# Mutating a nanobody against a phosphate transporter's substrate-binding protein

The surface this nanobody covers is a mostly helical patch, where exposed hydrophobic side chains lie among lysines. It belongs to the phosphate ABC transporter substrate-binding protein of Poseidonibacter ostreae, and the sequence shown may be a single domain. All structures and binding outcomes here are computed, not measured.

Target: MFLFFSINLNASSLAVIVSKDSSIENISKKELSKIFLSKTKKLPNGDKSLTLEYINKKYQSEFYKIVCNKNEKQLKKYWAKMIFTGRGQPPKKLKSIEELISFVQNNKNAISYIPTSHMNDNLKIIMEIR

Starting nanobody: QVQLVESGGGLVQAGGSLRLSCAASESISSFNFLGWFRQAPGPEREFVATIDGGDGSTYYRNSVKGRFTISRDNAKNTVYLQMNNMKPEDTAVYYCAALRLDDDDYGNPYLYWGQGTQVTVSS

Predicted structure:
């Protein structure tokens, strides 16, 4: 009796990406969480992180739930406190996925996440989510 | 058109107490955080205390913990800073501030400031 097609954890939907020219080959979930929550300003290789995301509520919710164990309410409270107290800023947000991809592929220090369907040969996957 | 109006500043002797008020033109719960910053002679405003507009949790700069208390009166749309055991280094212009994040993806922070109220602690 299989009533539920709504199970969805099956395929990787997001890829964590850097430029193909980056020295980073993989990243732990713990390191990724620290970067995207602004708990560190550095990539695993010690370089300053250019942390970015594109504006998409579905992918943001999915990413932060899986990587940071924060739902939307928790994340909003976290960032409000970080911004207000001057302790950090959320990732830079771009409105176009095309702009995001172009930025990441042209900057060795950039890190972001995108749907796996948008990968290209100038990007490198360092972690897959789901 | 958010307005924040501070009151209660003035001159106080070291060891004394003073209470600041910040009247907001909107409900306290419409903001993610409200709080107090201060600026002594010099370029930087420093964080003093904040209260979560929703659940009322409070956070303080370490140098004021145990001496200052932030609180709210939701019916009056007002946040208070009770300052006890004041020291000359507490002398500053005190600013009320409030933060609201856009509900859409946390992308657009709106930070609001009052005009400031002078607090002077004499020895």
């Amino acid at each position: 009796m299989f009533l539920f097609f709504s199970i969805n954890l099956n395929a990787s939907s997001l890829a964590v990406i850097v430029s193909k020219d980056s020295s980073i080959e993989n990243i732990s979930k713990k390191e990724l969480s620290k970067i995207f929550l602004s708990k560190t300003k550095k990539l695993p290789n010690g370089d300053k992180s250019l942390t970015l995301e594109y504006i998409n509520k579905k992918y943001q919710s999915e990413f932060y739930k899986i990587v940071c164990n924060k739902n939307e309410k928790q994340l909003k409270k976290y960032w409000a406190k970080m911004i207000f107290t001057g302790r950090g800023q959320p990732p830079k947000k771009l409105k176009s996925i095309e702009e995001l991809i172009s930025f990441v592929q042209n900057n060795k220090n950039a890190i972001s996440y995108i749907p796996t369907s948008h990968m290209n040969d100038n990007l490198k996957i360092i972690m897959e989510i789901r | 058109q958010v307005q924040l109006v501070e009151s209660g500043g003035g001159l106080v002797q070291a060891g004394g107490s003073l209470r600041l008020s910040c009247a907001a033109s909107e409900s306290i719960s419409s903001f993610n955080f409200l709080g107090w910053f201060r600026q002594a002679p010099g370029p930087e405003r420093e964080f003093v205390a904040t209260i979560d507009g929703g659940d009322g949790s409070t956070y303080y700069r370490n140098s004021v913990k145990g001496r200052f208390t932030i609180s709210r009166d939701n019916a009056k749309n007002t946040v208070y800073l009770q300052m006890n055991n004041m020291k000359p280094e507490d002398t500053a212009v005190y600013y009320c501030a409030a933060l609201r994040l856009d509900d859409d993806d946390y992308g657009n922070p709106y930070l609001y400031w009052g005009q400031g109220t002078q607090v002077t602690v004499s020895s």

Numbering runs sequentially along each chain and follows no antibody scheme. At the start, nanobody residues F33, F37, T50, A97, L99 and L111 surround target F84, while its aspartates pair with target K76 and K77. Each variant is made from, and compared with, the best design so far.

## L99→F

The CDR3 mutation L99→F is strongly disfavored by the calculation. Leucine rests against target A80 and F84, whereas the variant cannot be placed reliably on the target. A rigid ring may be too bulky for this space.

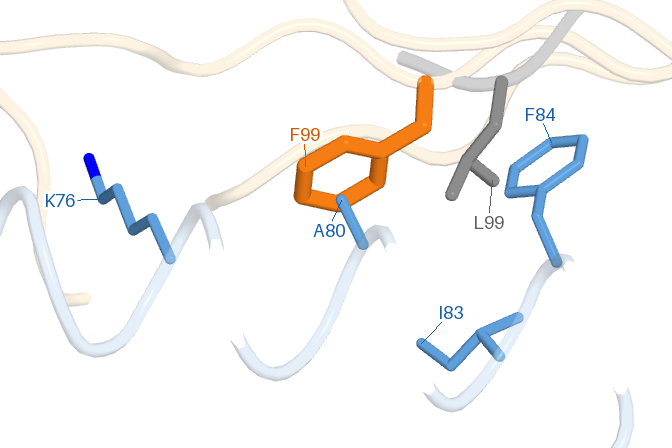
L99→F near target K76, A80, I83 and F84, with the old side chain gray, the new one orange and target residues blue. Throughout, dashed lines are the polar contacts of just the one model drawn; the text follows the consensus of the predictions, so the two can differ.

## A97→I + D103→V

Together in CDR3, A97→I + D103→V underperform badly in silico. A97 touches target F84 and D103 forms a salt bridge with target K76, but the variant has no dependable pose. Valine cannot keep that charge pair, a plausible cost, although neither mutation is tested alone.

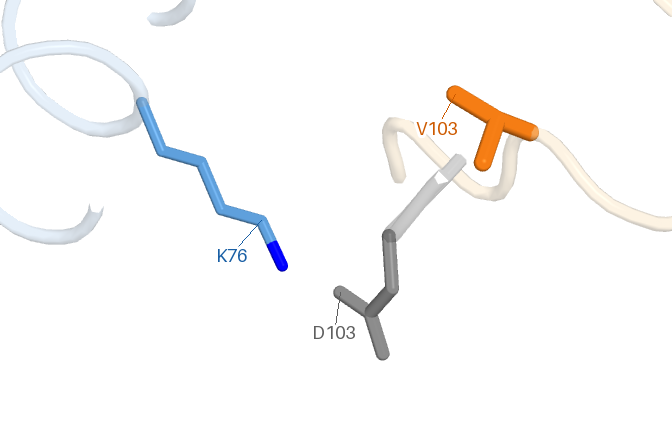
D103→V beside target K76, with the variant laid onto the earlier pose.

## L34→I + L101→V

With L34→I + L101→V, the nanobody is expected to be a weaker binder. L34 in CDR1 only grazes target F84, while L101 in CDR3 lies against target K76 and A80. The new geometry is uncertain, but the shorter valine may not reach the helix.

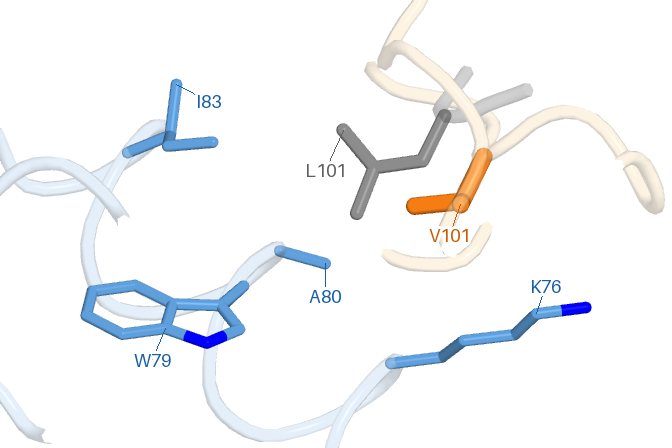
L101→V near target K76, W79, A80 and I83.

## L101→K + D103→E

The CDR3 pair L101→K + D103→E is predicted to be harmful. Both original residues contact target K76, and no clear binding mode emerges after their replacement. The added lysine could repel K76, or the longer glutamate could misalign the salt bridge.

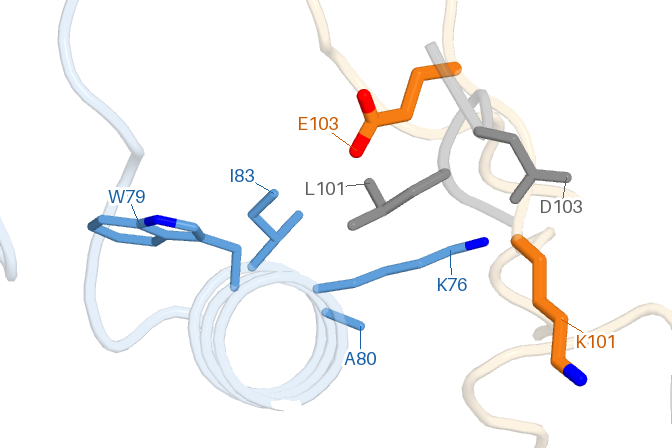
L101→K + D103→E laid onto the earlier pose, near target K76, W79, A80 and I83.

## L34→W + D105→S

By the model, L34→W + D105→S makes binding less likely. L34 brushes target F84, and D105 in CDR3 brushes target Q60 and K93. Such faint contacts do not explain why the variant lacks a reliable pose.

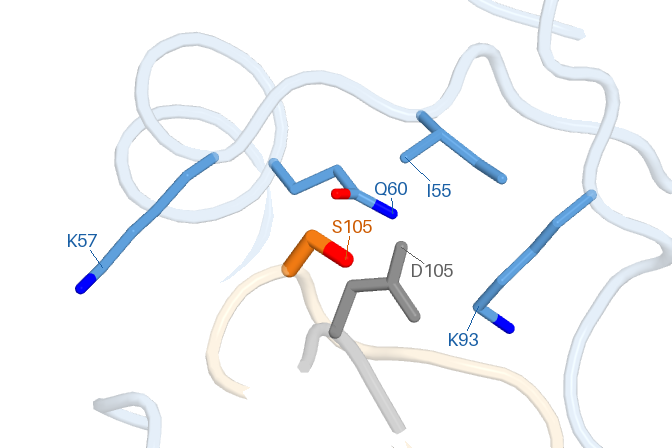
D105→S near target I55, K57, Q60 and K93.

## D103→E + Y106→F

The calculation disfavors D103→E + Y106→F in CDR3. Originally D103 pairs with target K76 and Y106 leans on target E72 and L75; afterward the placement is uncertain. Charge and aromatic character are conserved, so the acid's length or the tyrosine hydroxyl may matter.

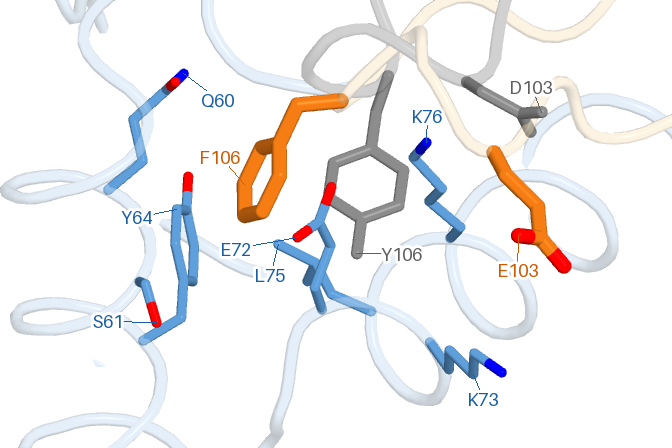
D103→E + Y106→F among target residues including E72, L75 and K76.

## L34→F

On its own, L34→F in CDR1 underperforms in silico. Leucine hardly reaches target F84, and the variant yields no trustworthy contacts. This position usually points into a nanobody's core, so a ring might disturb the loop from within.

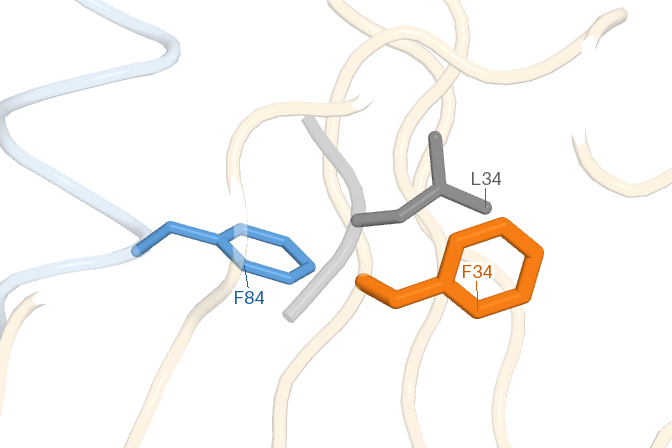
L34→F beside target F84.

## N32→S

A weaker binder is expected from N32→S in CDR1. Asparagine sits against target A80, and the serine variant finds no settled pose. The shorter side chain may give up that contact or alter the loop's shape.

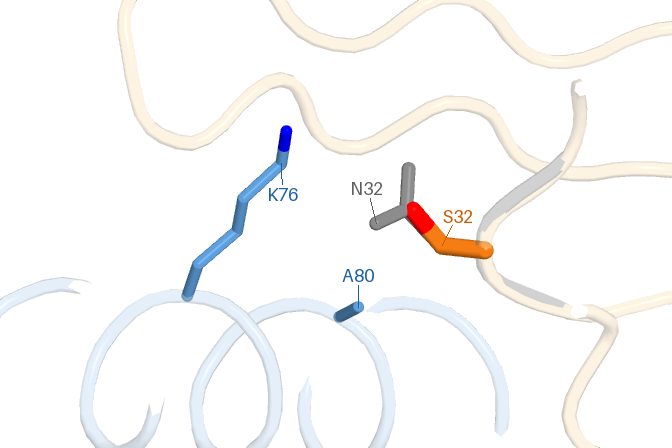
N32→S laid onto the earlier pose, near target K76 and A80.

## N32→D + L99→R

Combining N32→D + L99→R is predicted to harm binding. Both original residues touch target A80, and L99 also meets target F84. The variant's contacts are unresolved, but burying charges against this nonpolar patch is probably costly.

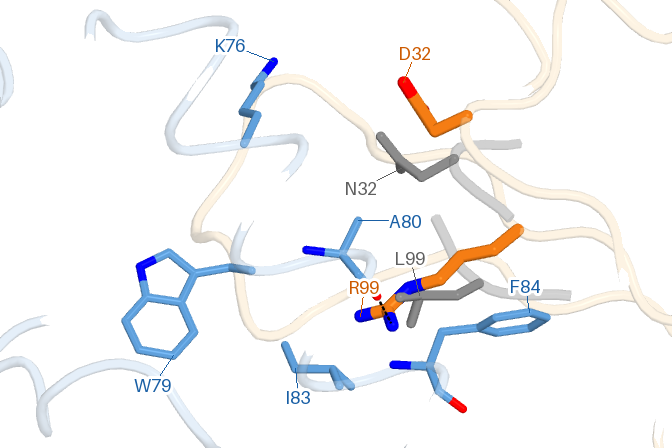
N32→D + L99→R near target K76, W79, A80, I83 and F84.

## D52→T + G107→T

The variant D52→T + G107→T is less likely to bind, by the model. D52 in CDR2 forms a salt bridge with target K77, and G107 in CDR3 skims target K93. Lost charge or reduced backbone freedom could each explain why no convincing pose remains.

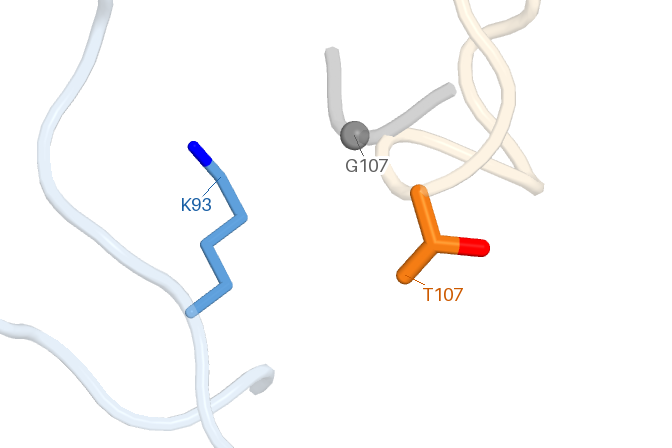
G107→T laid onto the earlier pose, beside target K93.

## D55→I

D55→I in CDR2 is disfavored by the calculation, leaving the starting nanobody as the best design so far. Aspartate pairs with target K77, while the variant has no well-defined placement. Isoleucine cannot complement a lysine's charge, which suggests that this salt bridge is useful.

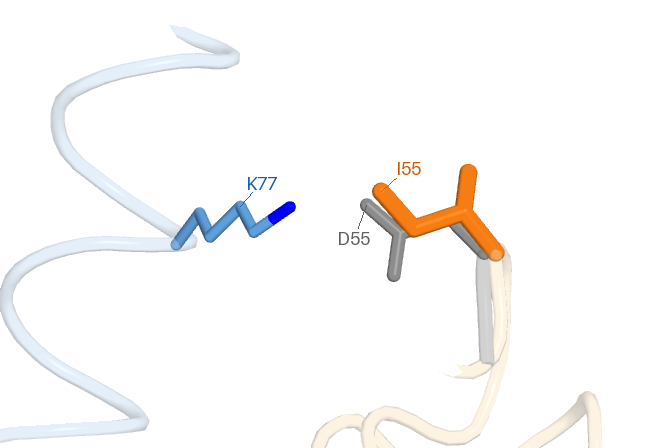
D55→I laid onto the earlier pose, beside target K77.

## F33→V

F33→V in CDR1 greatly outperforms the starting nanobody in silico and becomes the best design so far. Phenylalanine contacts target A80, K81 and F84. Valine keeps A80 and F84 but releases K81, and nanobody Y59 gains contact with target T85. The smaller hydrophobic side chain may let neighboring CDR2 settle more closely against the helix.

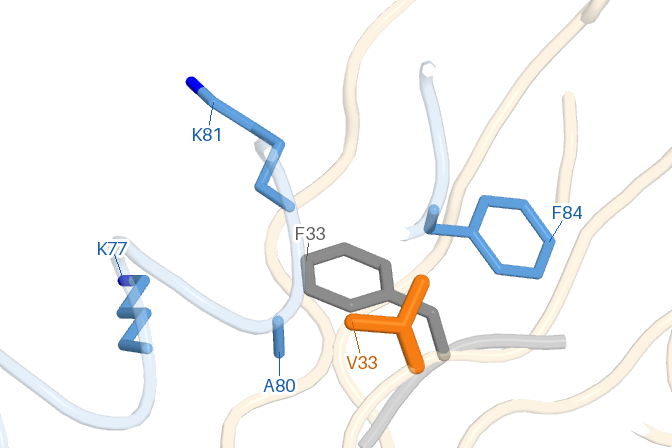
F33→V near target K77, A80, K81 and F84.

## V33→Y

V33→Y is expected to give a much weaker binder, so valine stays. Its defined packing against target A80 and F84 gives way to an uncertain pose. Both phenylalanine and tyrosine fare far worse than valine, suggesting that an aromatic ring crowds this site.

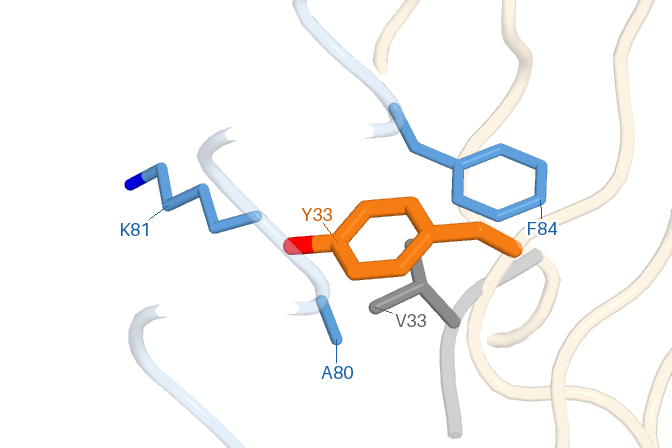
V33→Y near target A80, K81 and F84.

## L34→W + T50→I

Adding L34→W + T50→I is predicted to be very harmful. Position 34 still grazes target F84, position 50 in CDR2 still presses against it, and nanobody D105 gains contact with target K93. These contacts do not account for the decline.

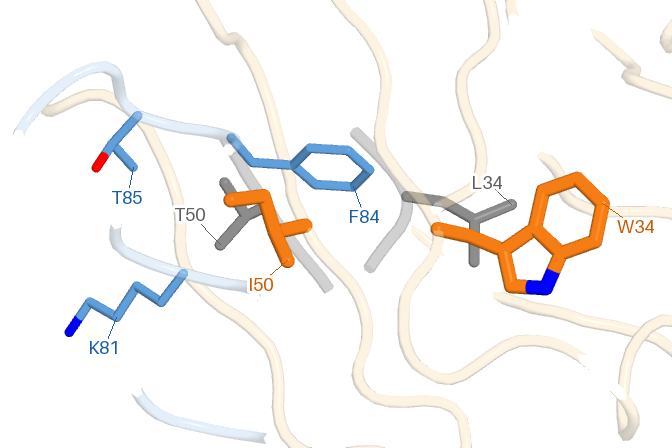
L34→W + T50→I near target K81, F84 and T85.

## A97→F + G107→I

The CDR3 pair A97→F + G107→I is predicted to be roughly neutral and is not carried forward. Position 97 keeps its contact with target F84. Where glycine only skims target P90 and K93, I107 lies against target L75, K76 and W79 and makes a backbone hydrogen bond to K93.

Elsewhere, nanobody F47 and Y59 reach target F84, and D103 gains a backbone hydrogen bond to target K57. However, V33 leaves target A80, Y59 leaves target T85, and nanobody S57 loses a hydrogen bond to target K77. Gains and losses appear to cancel.

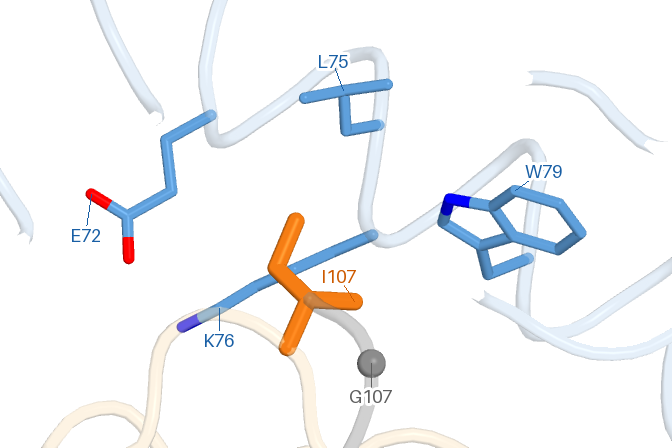
G107→I near target E72, L75, K76 and W79, with the old nanobody laid onto the new pose.

## G35→L

G35→L in CDR1 underperforms the best design so far in silico. Glycine lies just within reach of target F84, whereas leucine meets target I83 in a different pose. The added side chain may occupy room that F84 needs.

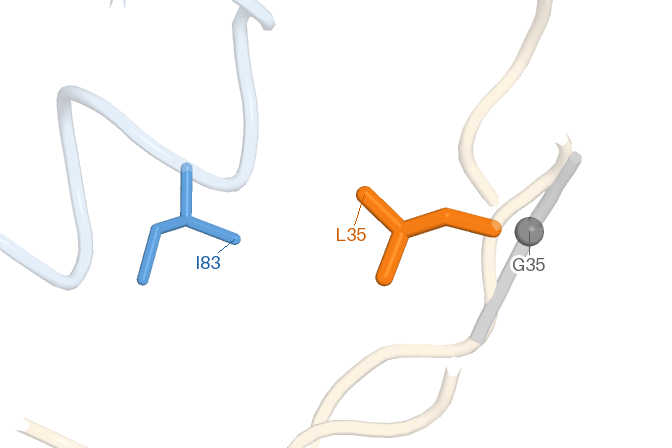
G35→L beside target I83, with the old nanobody laid onto the new pose.

## A97→I + L111→I

The calculation favors A97→I + L111→I in CDR3, and both mutations are kept. Both original residues touch target F84; I97 still does, while I111 makes no steady target contact. Nanobody F47 now also meets F84, D103 gains a backbone hydrogen bond to target K57, and D105 rests against target K93.

Redistributing bulk around F84 may improve the fit, though neither mutation can be credited alone. A97→I also appears in the strongly disfavored pair with D103→V, so its partner mutation or the presence of V33 probably makes the difference.

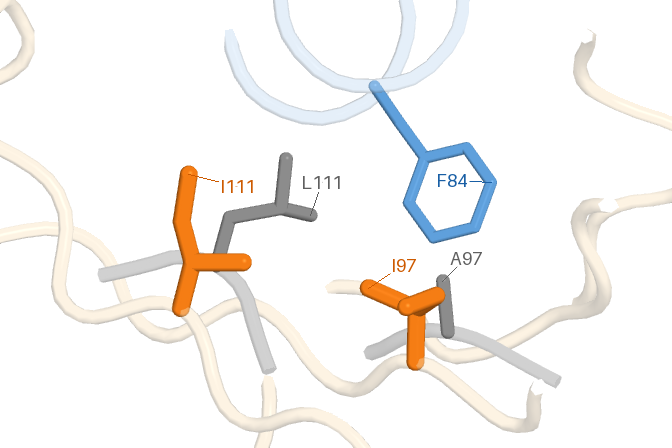
A97→I + L111→I beside target F84.

## F33→V + A97→I + L111→I

The best design overall carries F33→V + A97→I + L111→I. It far outperforms the start in silico, and its interface is predicted with confidence.

Final nanobody: QVQLVESGGGLVQAGGSLRLSCAASESISSFNVLGWFRQAPGPEREFVATIDGGDGSTYYRNSVKGRFTISRDNAKNTVYLQMNNMKPEDTAVYYCIALRLDDDDYGNPYIYWGQGTQVTVSS

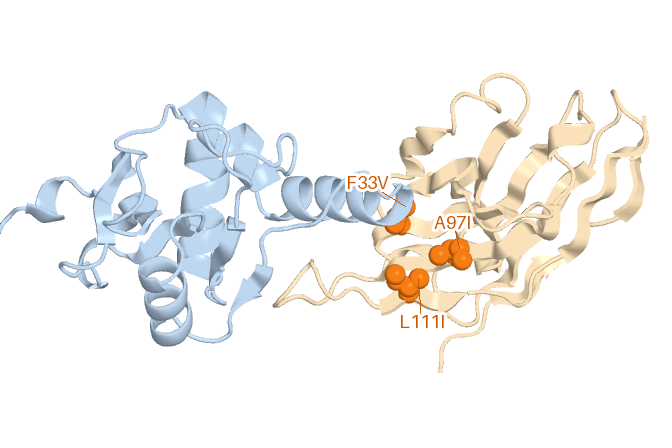
The final complex, with the target pale blue, the nanobody pale orange and the side chains that differ from the start as orange spheres.

## What this target wants from a binder

The predictions favor a largely hydrophobic pocket around target F84, formed by nanobody V33, F37, F47, T50, I97 and L99. The clearest preference is for compact valine over an aromatic ring at position 33. Isoleucines at 97 and 111 are supported as a pair.

Around that pocket, the favored design keeps aspartates at 55 and 103, opposite target K77 and K76. Nanobody L101 covers target K76 and A80, Y59 meets target K81, T85 and R87, and Y106 lies against target L75, K76, W79 and P90.

The predictions argue against rings at nanobody positions 33, 34 and 99, leucine in place of G35, serine at 32 and a hydrophobic replacement for D55. They suggest that this site rewards a close fit around F84, with acidic partners for the neighboring lysines.